# Side-chain swaps in a nanobody against a Holospora methyltransferase

A protein surface that mixes oily and acidic side chains poses a chemical problem: a binder has to cover the nonpolar groups without stranding the neighbouring carboxylates away from water. The site considered here, a helix and its adjoining loops on the methylated-DNA--[protein]-cysteine S-methyltransferase of Holospora, was of this kind. All structures and binding outcomes below came from computational prediction, and none was measured.

Target sequence: MNSVFDLNKIFLHSDKISDEGVYRQSLKASWIDTKLGPMIAISDETNLYLLEFADGKGLKRKIERLKRATKAVIIQKSTALIESVALELEFYFDRKIRQFMTPLHFLGSLFQNLVYEELMRIPYGQTRNYKAQASALGKSKAYRAVANANAANQFSIIVPCHRVINSNGALGGYSGGITRKQWLINHERCHV

Starting nanobody (VHH): QVQLVESGGGLVQAGGSLRLACIASGRRVSLLNKAWFRQAPGKEREFVAAIASSDGETYYGESVKGRFTISRDNAKNTVYLQMNRLKPEDTAVYFCAASPVAARLLRDPRYIHFWGQGTQVTVSS

Structure prediction before any mutation:
Amino acid sequence: MNSVFDLNKIFLHSDKISDEGVYRQSLKASWIDTKLGPMIAISDETNLYLLEFADGKGLKRKIERLKRATKAVIIQKSTALIESVALELEFYFDRKIRQFMTPLHFLGSLFQNLVYEELMRIPYGQTRNYKAQASALGKSKAYRAVANANAANQFSIIVPCHRVINSNGALGGYSGGITRKQWLINHERCHV
Amino acid sequence: QVQLVESGGGLVQAGGSLRLACIASGRRVSLLNKAWFRQAPGKEREFVAAIASSDGETYYGESVKGRFTISRDNAKNTVYLQMNRLKPEDTAVYFCAASPVAARLLRDPRYIHFWGQGTQVTVSS
């Protein structure tokens, strides 16, 4: 099981960063307490790079991918962007906003980014099935690749992969777990 | 429900001054960063000024810097725009805006979650 202590082994504390590492990109990570449990957010000064549940499936793999893609050190420190998304999450859970505006930095391939763009077109309070998602992309035979892209989502809640379910109505998988997926779907439907 | 209500618009002679107010109401509105935008006929909305809810740091559009001042009264959930040395080019509908997104990012209207109805400011030559 992923835990807060396990994730802290990946991060460097800000007071231990050598200035002689000037060639490394620096990202900042902090925890956000939410109604659905703690989340980890990673950003620079302009974009969010990750938002995921602290006990989410595949979190360690997503962080390692992020480190490889950016060649960044990750420092445990908050940023104005992390504080902004934390406040957006509070308003989302309080049913005051339906949309997130914090800027995002996508690491995905061209195909993955098309999947995420299609996810963001699914309206608040609605769902789609995986087959419909693949068809909307013109890739009806690539259903497994679409599902894999959904699982690689950097931004739980904000990029709404929780809105995609199986064609038979079963929830399917979710990085934060099926209970959270059902909660998010119900939360949005009750607000509509 | 978060609501933003502007007041203080009107007709003013060039070189004059005007003060706009925006009263925010609703749950947790004191946490929202606030901004002013303006829109002249046939043009896109233009950033005017923003103020951070946390520390009161201010940001200004280049066309108004030095002439306009954004300020707040947290007890009244009110944000003000003091407009001095007004020019005919300042004629526009002025909109109050609010967002949980950091104030320095609010120059871009895509980051605004809540908009007021707007108040007309007309500067005659």

Numbering ran sequentially along each chain and followed no antibody scheme. In the starting model, the binder's CDR1 lay against target L87, E90, F91 and D94, while CDR3 reached across S84 and E88 to the target loops bearing E45, I97, M101 and P103. At each step, swaps were made in the template, meaning the best design so far, and the variant was compared with it.

## 1. R104G/L105F

This pair of CDR3 swaps gave a predicted gain and became the template. Binder R104 had formed a salt bridge and a backbone hydrogen bond with target E45, both of which glycine gave up. Binder L105 had rested on target P103, whereas the larger F105 lay against target T46 and L81. Broader nonpolar coverage or a more pliable loop may have outweighed the lost polar bonds, but the two swaps were not tested separately.

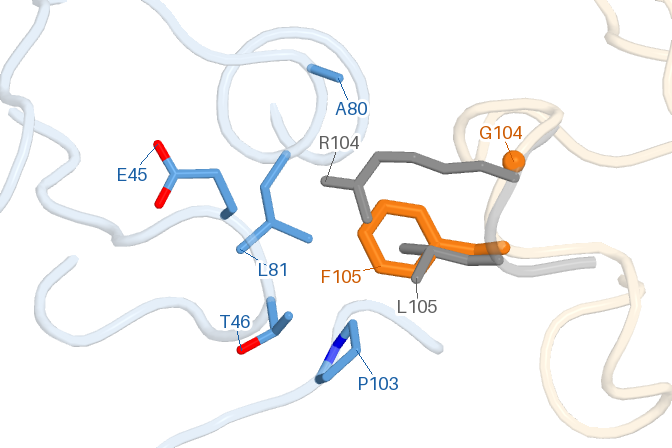
R104G/L105F near target E45, T46, L81 and P103, with old side chains in gray, new ones in orange and target residues in blue. In every panel, a dashed line is a polar contact in that particular model; the description keeps to bonds found in a majority of the models.

## 2. L31I

L31I, in CDR1, came out behind in the prediction and was dropped. Isoleucine kept the leucine's contact with target L87 and also reached F91. Elsewhere, binder R27 recovered a salt bridge to target D94, and binder F114 lost touch with target K96. These contacts offered no clear explanation for the loss.

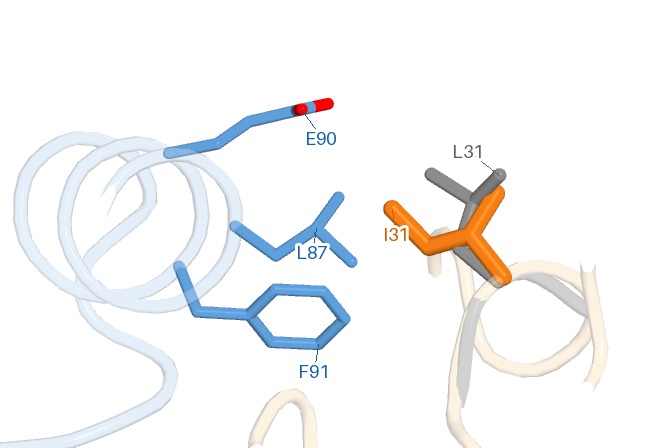
L31I beside target L87, E90 and F91.

## 3. V101L

The CDR3 swap V101L was predicted to be neutral, so the template stood. Valine had leaned on target E88, and the longer leucine extended to S84 and M101 as well. The position apparently had room for a larger aliphatic group, but filling that room brought no evident benefit.

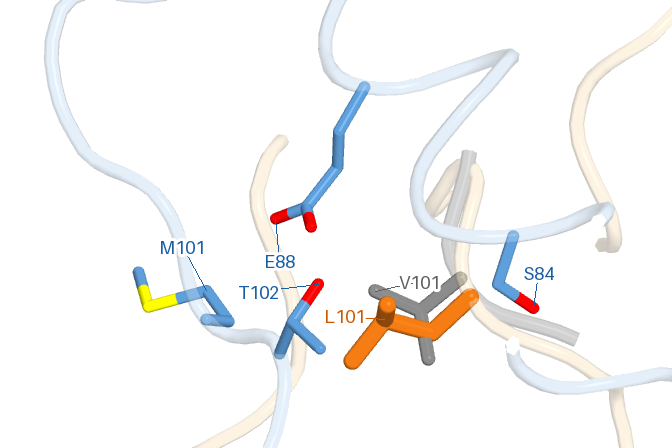
V101L with target S84, E88 and M101.

## 4. H113F

A large predicted loss followed H113F, which was discarded. Binder H113, in CDR3, had hydrogen-bonded to target E88 while lying against I97 and M101. The variant could not be placed reliably on the target. Phenylalanine supplies a ring but no hydrogen-bonding group, so it may have left the carboxylate covered and without a partner.

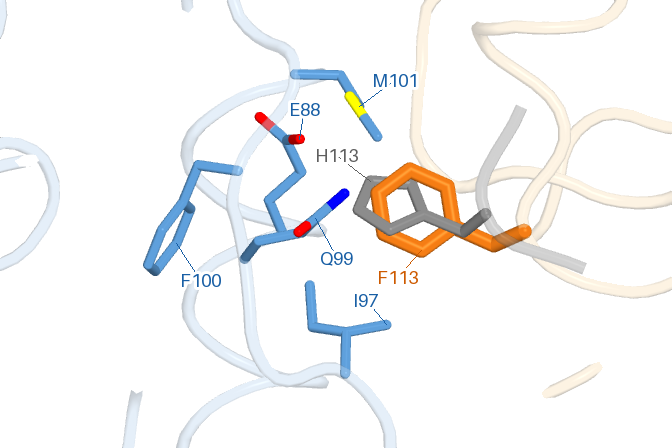
H113F among target E88, I97, Q99 and M101.

## 5. R28G/L31R

Together, these CDR1 swaps were predicted to be beneficial, and both were carried forward. Binder R28 had formed salt bridges with target E90 and D94, whereas glycine only grazed F91. The new binder R31 took over the pairing with target E90 and preserved the leucine's contact with L87. Arginine plausibly suited this spot because its hydrocarbon stem can cover a leucine while its charged tip meets an acid, although the gain could be assigned only to the pair.

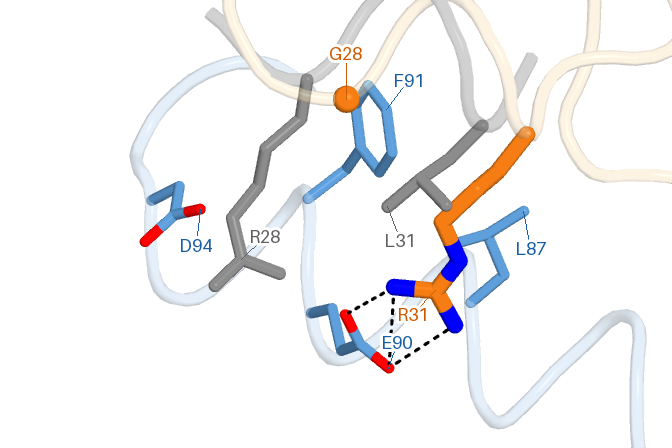
R28G/L31R facing target L87, E90, F91 and D94.

## 6. D108N

D108N came out ahead in the prediction and entered the template. Neither aspartate nor asparagine at this CDR3 position touched the target consistently, so direct contacts did not account for the gain. Removing a negative charge may have eased the approach to an acidic site or altered the loop's preferred shape.

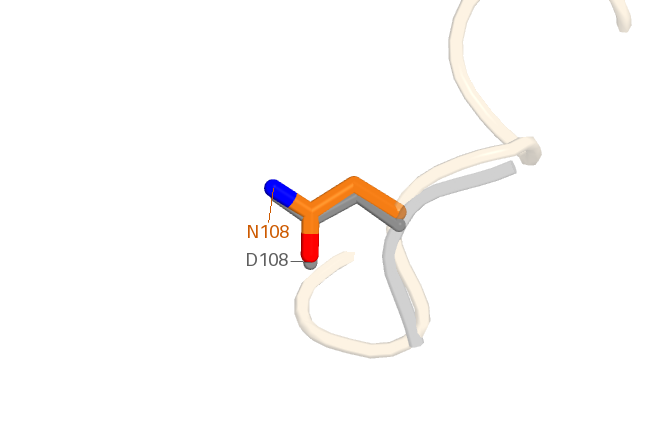
D108N, with no target residue near enough to be drawn.

## 7. P100N/Y111W

This double swap in CDR3 was predicted to be severely damaging and was not kept. Binder P100 had sat against target L87 and E88, and binder Y111 against target M101 and P103. No dependable model of the new complex emerged. Asparagine traded a rigid nonpolar ring for a flexible polar residue, and tryptophan demanded more space than tyrosine; either or both could have been responsible.

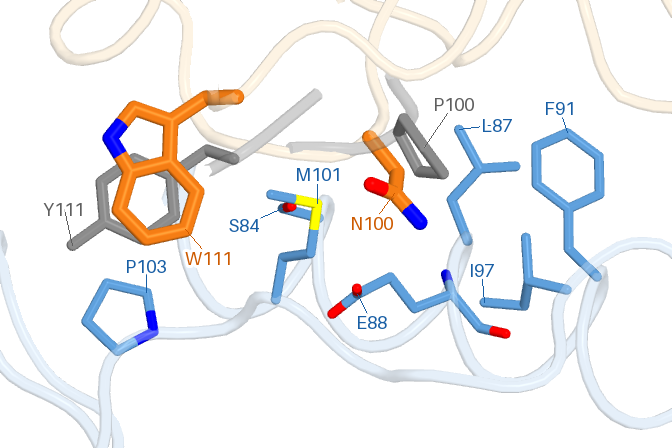
P100N/Y111W with target L87, E88, M101 and P103.

## 8. R27Q/F114I

R27Q/F114I fell far behind the template in the prediction and was set aside. In CDR1, binder R27 had only brushed target F91 and K96, and glutamine settled against K96. In CDR3, binder F114 had covered target F91 and I97, whereas isoleucine made no lasting contact. The missing aromatic cover seemed the likelier cause, though neither swap was isolated.

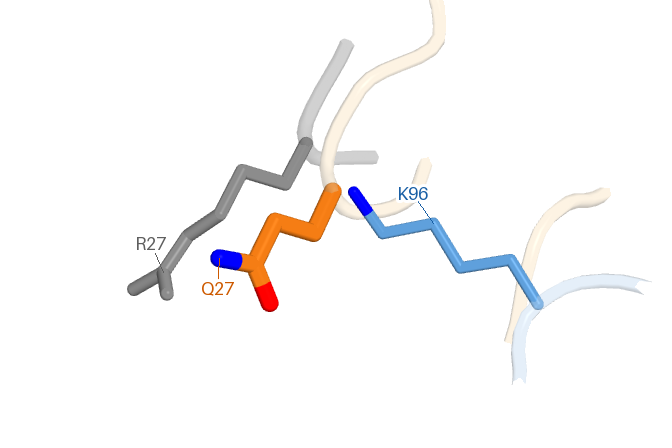
R27Q next to target K96.

## 9. R110P

The prediction for R110P was a large loss, and arginine was retained. Both residues made only glancing contact with target M101, so the interface contacts explained little. Proline restricts the backbone and removes its amide hydrogen, which may have strained CDR3 just before binder Y111. The loss of a positive charge could also have contributed.

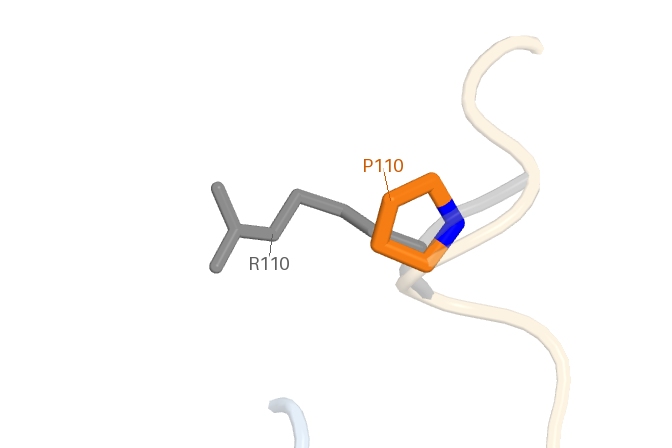
R110P, with no target residue within drawing range.

## 10. L32D

L32D was predicted to be strongly deleterious and went no further. Binder L32, in CDR1, had nestled against the ring of target F91; with aspartate, the binding arrangement became uncertain. A short, charged side chain is costly to remove from water, and here it probably made a poor partner for an aromatic ring flanked by acids.

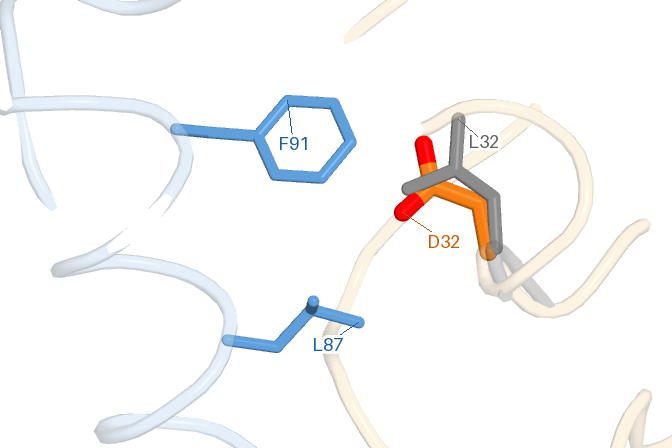
L32D near target L87 and F91, with the variant laid onto the earlier design's pose.

## 11. H113Y

H113Y produced a predicted loss, and histidine stayed in the template. Tyrosine kept the hydrogen bond to target E88 and the contacts with I97 and M101, and it added hydrogen bonds to the target backbone at Q99 and M101. However, binder V101 parted from target M101, and binder F114 from target I97. The longer side chain may have displaced its neighbours. That it fared less badly than phenylalanine in step 4 was consistent with a need for a polar partner for E88.

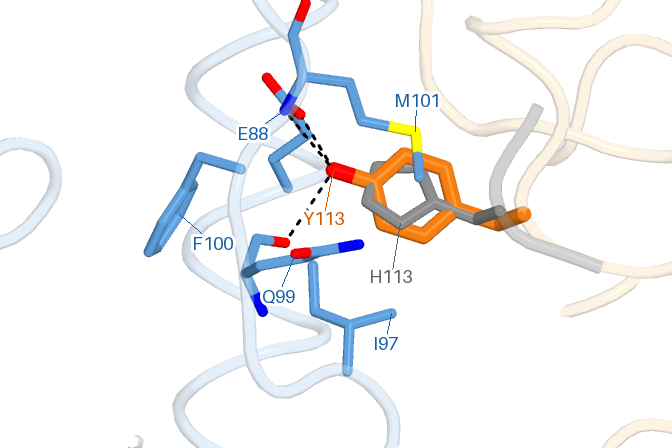
H113Y among target E88, I97, Q99 and M101.

## 12. Y111M/H113Y

The combination Y111M/H113Y came out behind in the prediction and was not adopted. Binder M111 maintained the tyrosine's contacts with target M101 and P103. Binder Y113 bonded as in step 11, and binder F114 again lost target I97. Since H113Y alone had given a loss of similar grade, methionine may have been a passable substitute at 111, but it was never tried by itself.

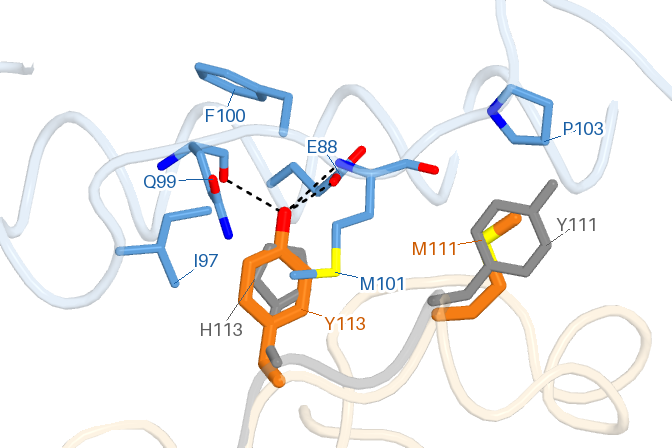
Y111M/H113Y with target E88, I97, M101 and P103.

## 13. L32A/F114S

A steep predicted loss accompanied L32A/F114S, leaving the template unchanged. Binder L32 and F114 had both pressed against target F91, from CDR1 and CDR3 respectively, and F114 had also covered target I97. The variant yielded no trustworthy bound structure. Shrinking both side chains presumably uncovered this hydrophobic patch, although their individual shares remained unknown.

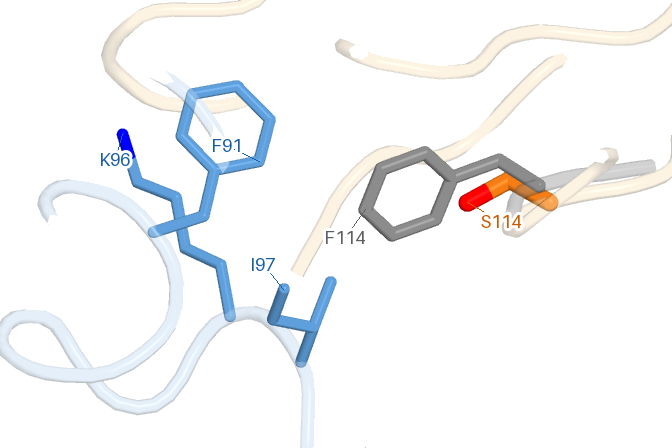
F114S opposite target F91, K96 and I97.

## 14. A102P

A102P, in CDR3, was predicted to be advantageous and became the template. The backbone of binder A102 had hydrogen-bonded to target S84. Proline gave up that bond and fitted against target A80, while binder H113 made closer contact with target E88. The new nonpolar contact, perhaps helped by a stiffer loop, appeared to be worth more than the hydrogen bond.

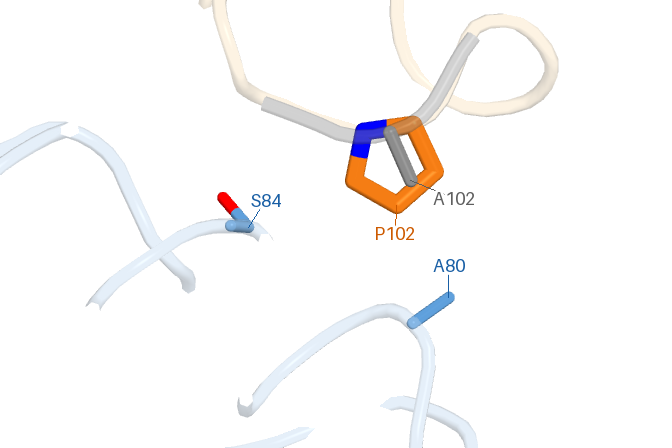
A102P beside target A80 and S84.

## 15. Y111I

The variant carrying Y111I came out far behind in the prediction and was rejected. Tyrosine had spanned target M101 and P103, but isoleucine touched only M101. Methionine had reached both in step 12, which suggested that hydrophobicity alone was insufficient and that the short, branched isoleucine lacked the reach to cover the proline.

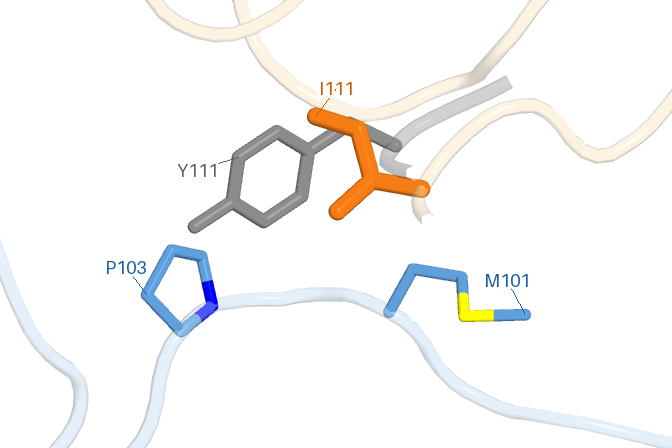
Y111I facing target M101 and P103.

## 16. K34R

K34R was predicted to be tolerated but brought no improvement, so lysine remained. Neither side chain at this CDR1 position engaged the target steadily, and the swap conserved the charge. Backbone hydrogen bonds appeared from binder R27 to target K96 and from binder P100 to target S84, without a discernible effect on the outcome.

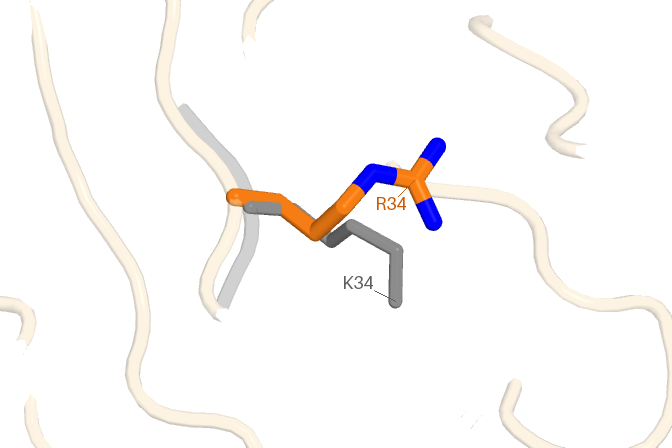
K34R, with no target residue close enough to appear.

## 17. R31H/F114I

These two swaps were predicted to be highly damaging, and neither was kept. Binder R31 had joined a contact with target L87 to a salt bridge with E90, and binder F114 had covered target F91 and I97. The variant's position on the target could not be established. Histidine is shorter than arginine and mostly uncharged, and F114I had also been part of the large loss in step 8, so both were plausible causes.

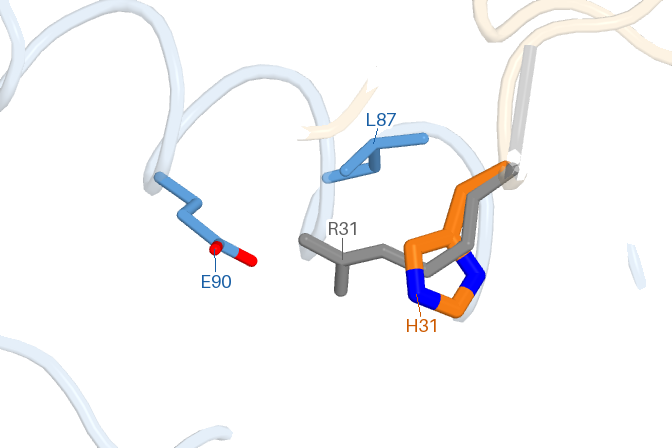
R31H near target L87 and E90, with the variant laid onto the earlier design's pose.

## 18. R31E

Reversing the charge with R31E led to a large predicted loss, and the template was retained. Arginine had paired with target E90 and lain along L87, whereas the glutamate variant found no credible binding position. Repulsion from E90 was a likely reason. Uncharged leucine and isoleucine had both allowed a modelled complex earlier, so the added negative charge probably mattered beyond the missing salt bridge.

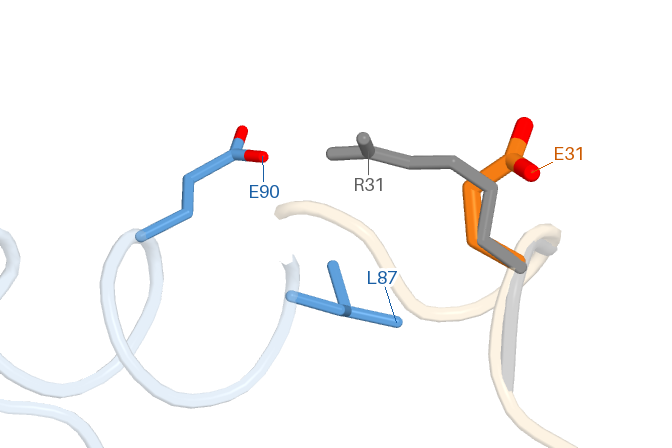
R31E near target L87 and E90, with the variant laid onto the earlier design's pose.

## The final design and the preferences of the site

The best design was the template from step 14, which carried R28G/L31R/A102P/R104G/L105F/D108N. It came out far ahead of the starting nanobody in the prediction, and its interface was modelled with confidence.

Final nanobody: QVQLVESGGGLVQAGGSLRLACIASGRGVSRLNKAWFRQAPGKEREFVAAIASSDGETYYGESVKGRFTISRDNAKNTVYLQMNRLKPEDTAVYFCAASPVPAGFLRNPRYIHFWGQGTQVTVSS

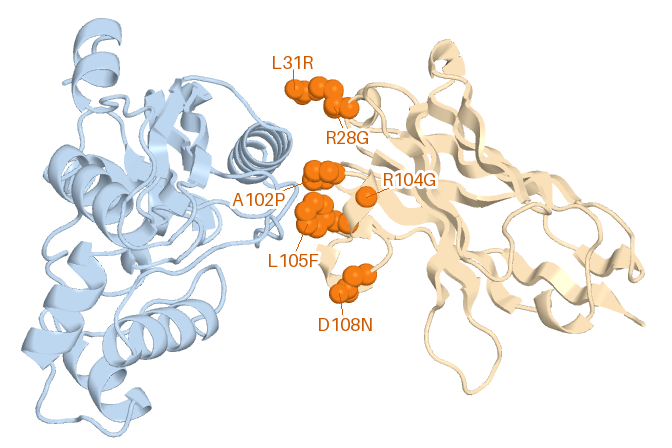
The whole final complex, with the target in pale blue, the binder in pale orange and side chains that differ from the start as orange spheres.

The predictions favored a hydrophobic centre in which binder L32 and F114 enclosed target F91, with F114 also covering I97. Binder P100 lay on target L87 and E88, and valine or leucine served at binder position 101. Position 111 appeared to need a side chain long enough to span target M101 and P103, as tyrosine did. Toward the edge, proline was preferred at binder 102, against target A80. Binder F105, gained together with G104, ended up against target T46 and P103.

At the target's acids, the predictions favored side chains that combined nonpolar contact with a polar partner: binder R31 for target L87 and E90, and the compact binder H113 for target E88, I97 and M101. The salt bridges to target E45 and D94 appeared dispensable, and asparagine was preferred to aspartate at binder 108.

The changes to avoid, by the same predictions, were acids at binder 31 or 32, phenylalanine or tyrosine at 113, proline at 110 and isoleucine at 31 or 111. Every variant that replaced binder F114 also fared very poorly, though always alongside another swap. Extra contacts alone did not signal a predicted gain; the better designs kept the hydrophobic centre covered and gave target E88 and E90 suitable partners.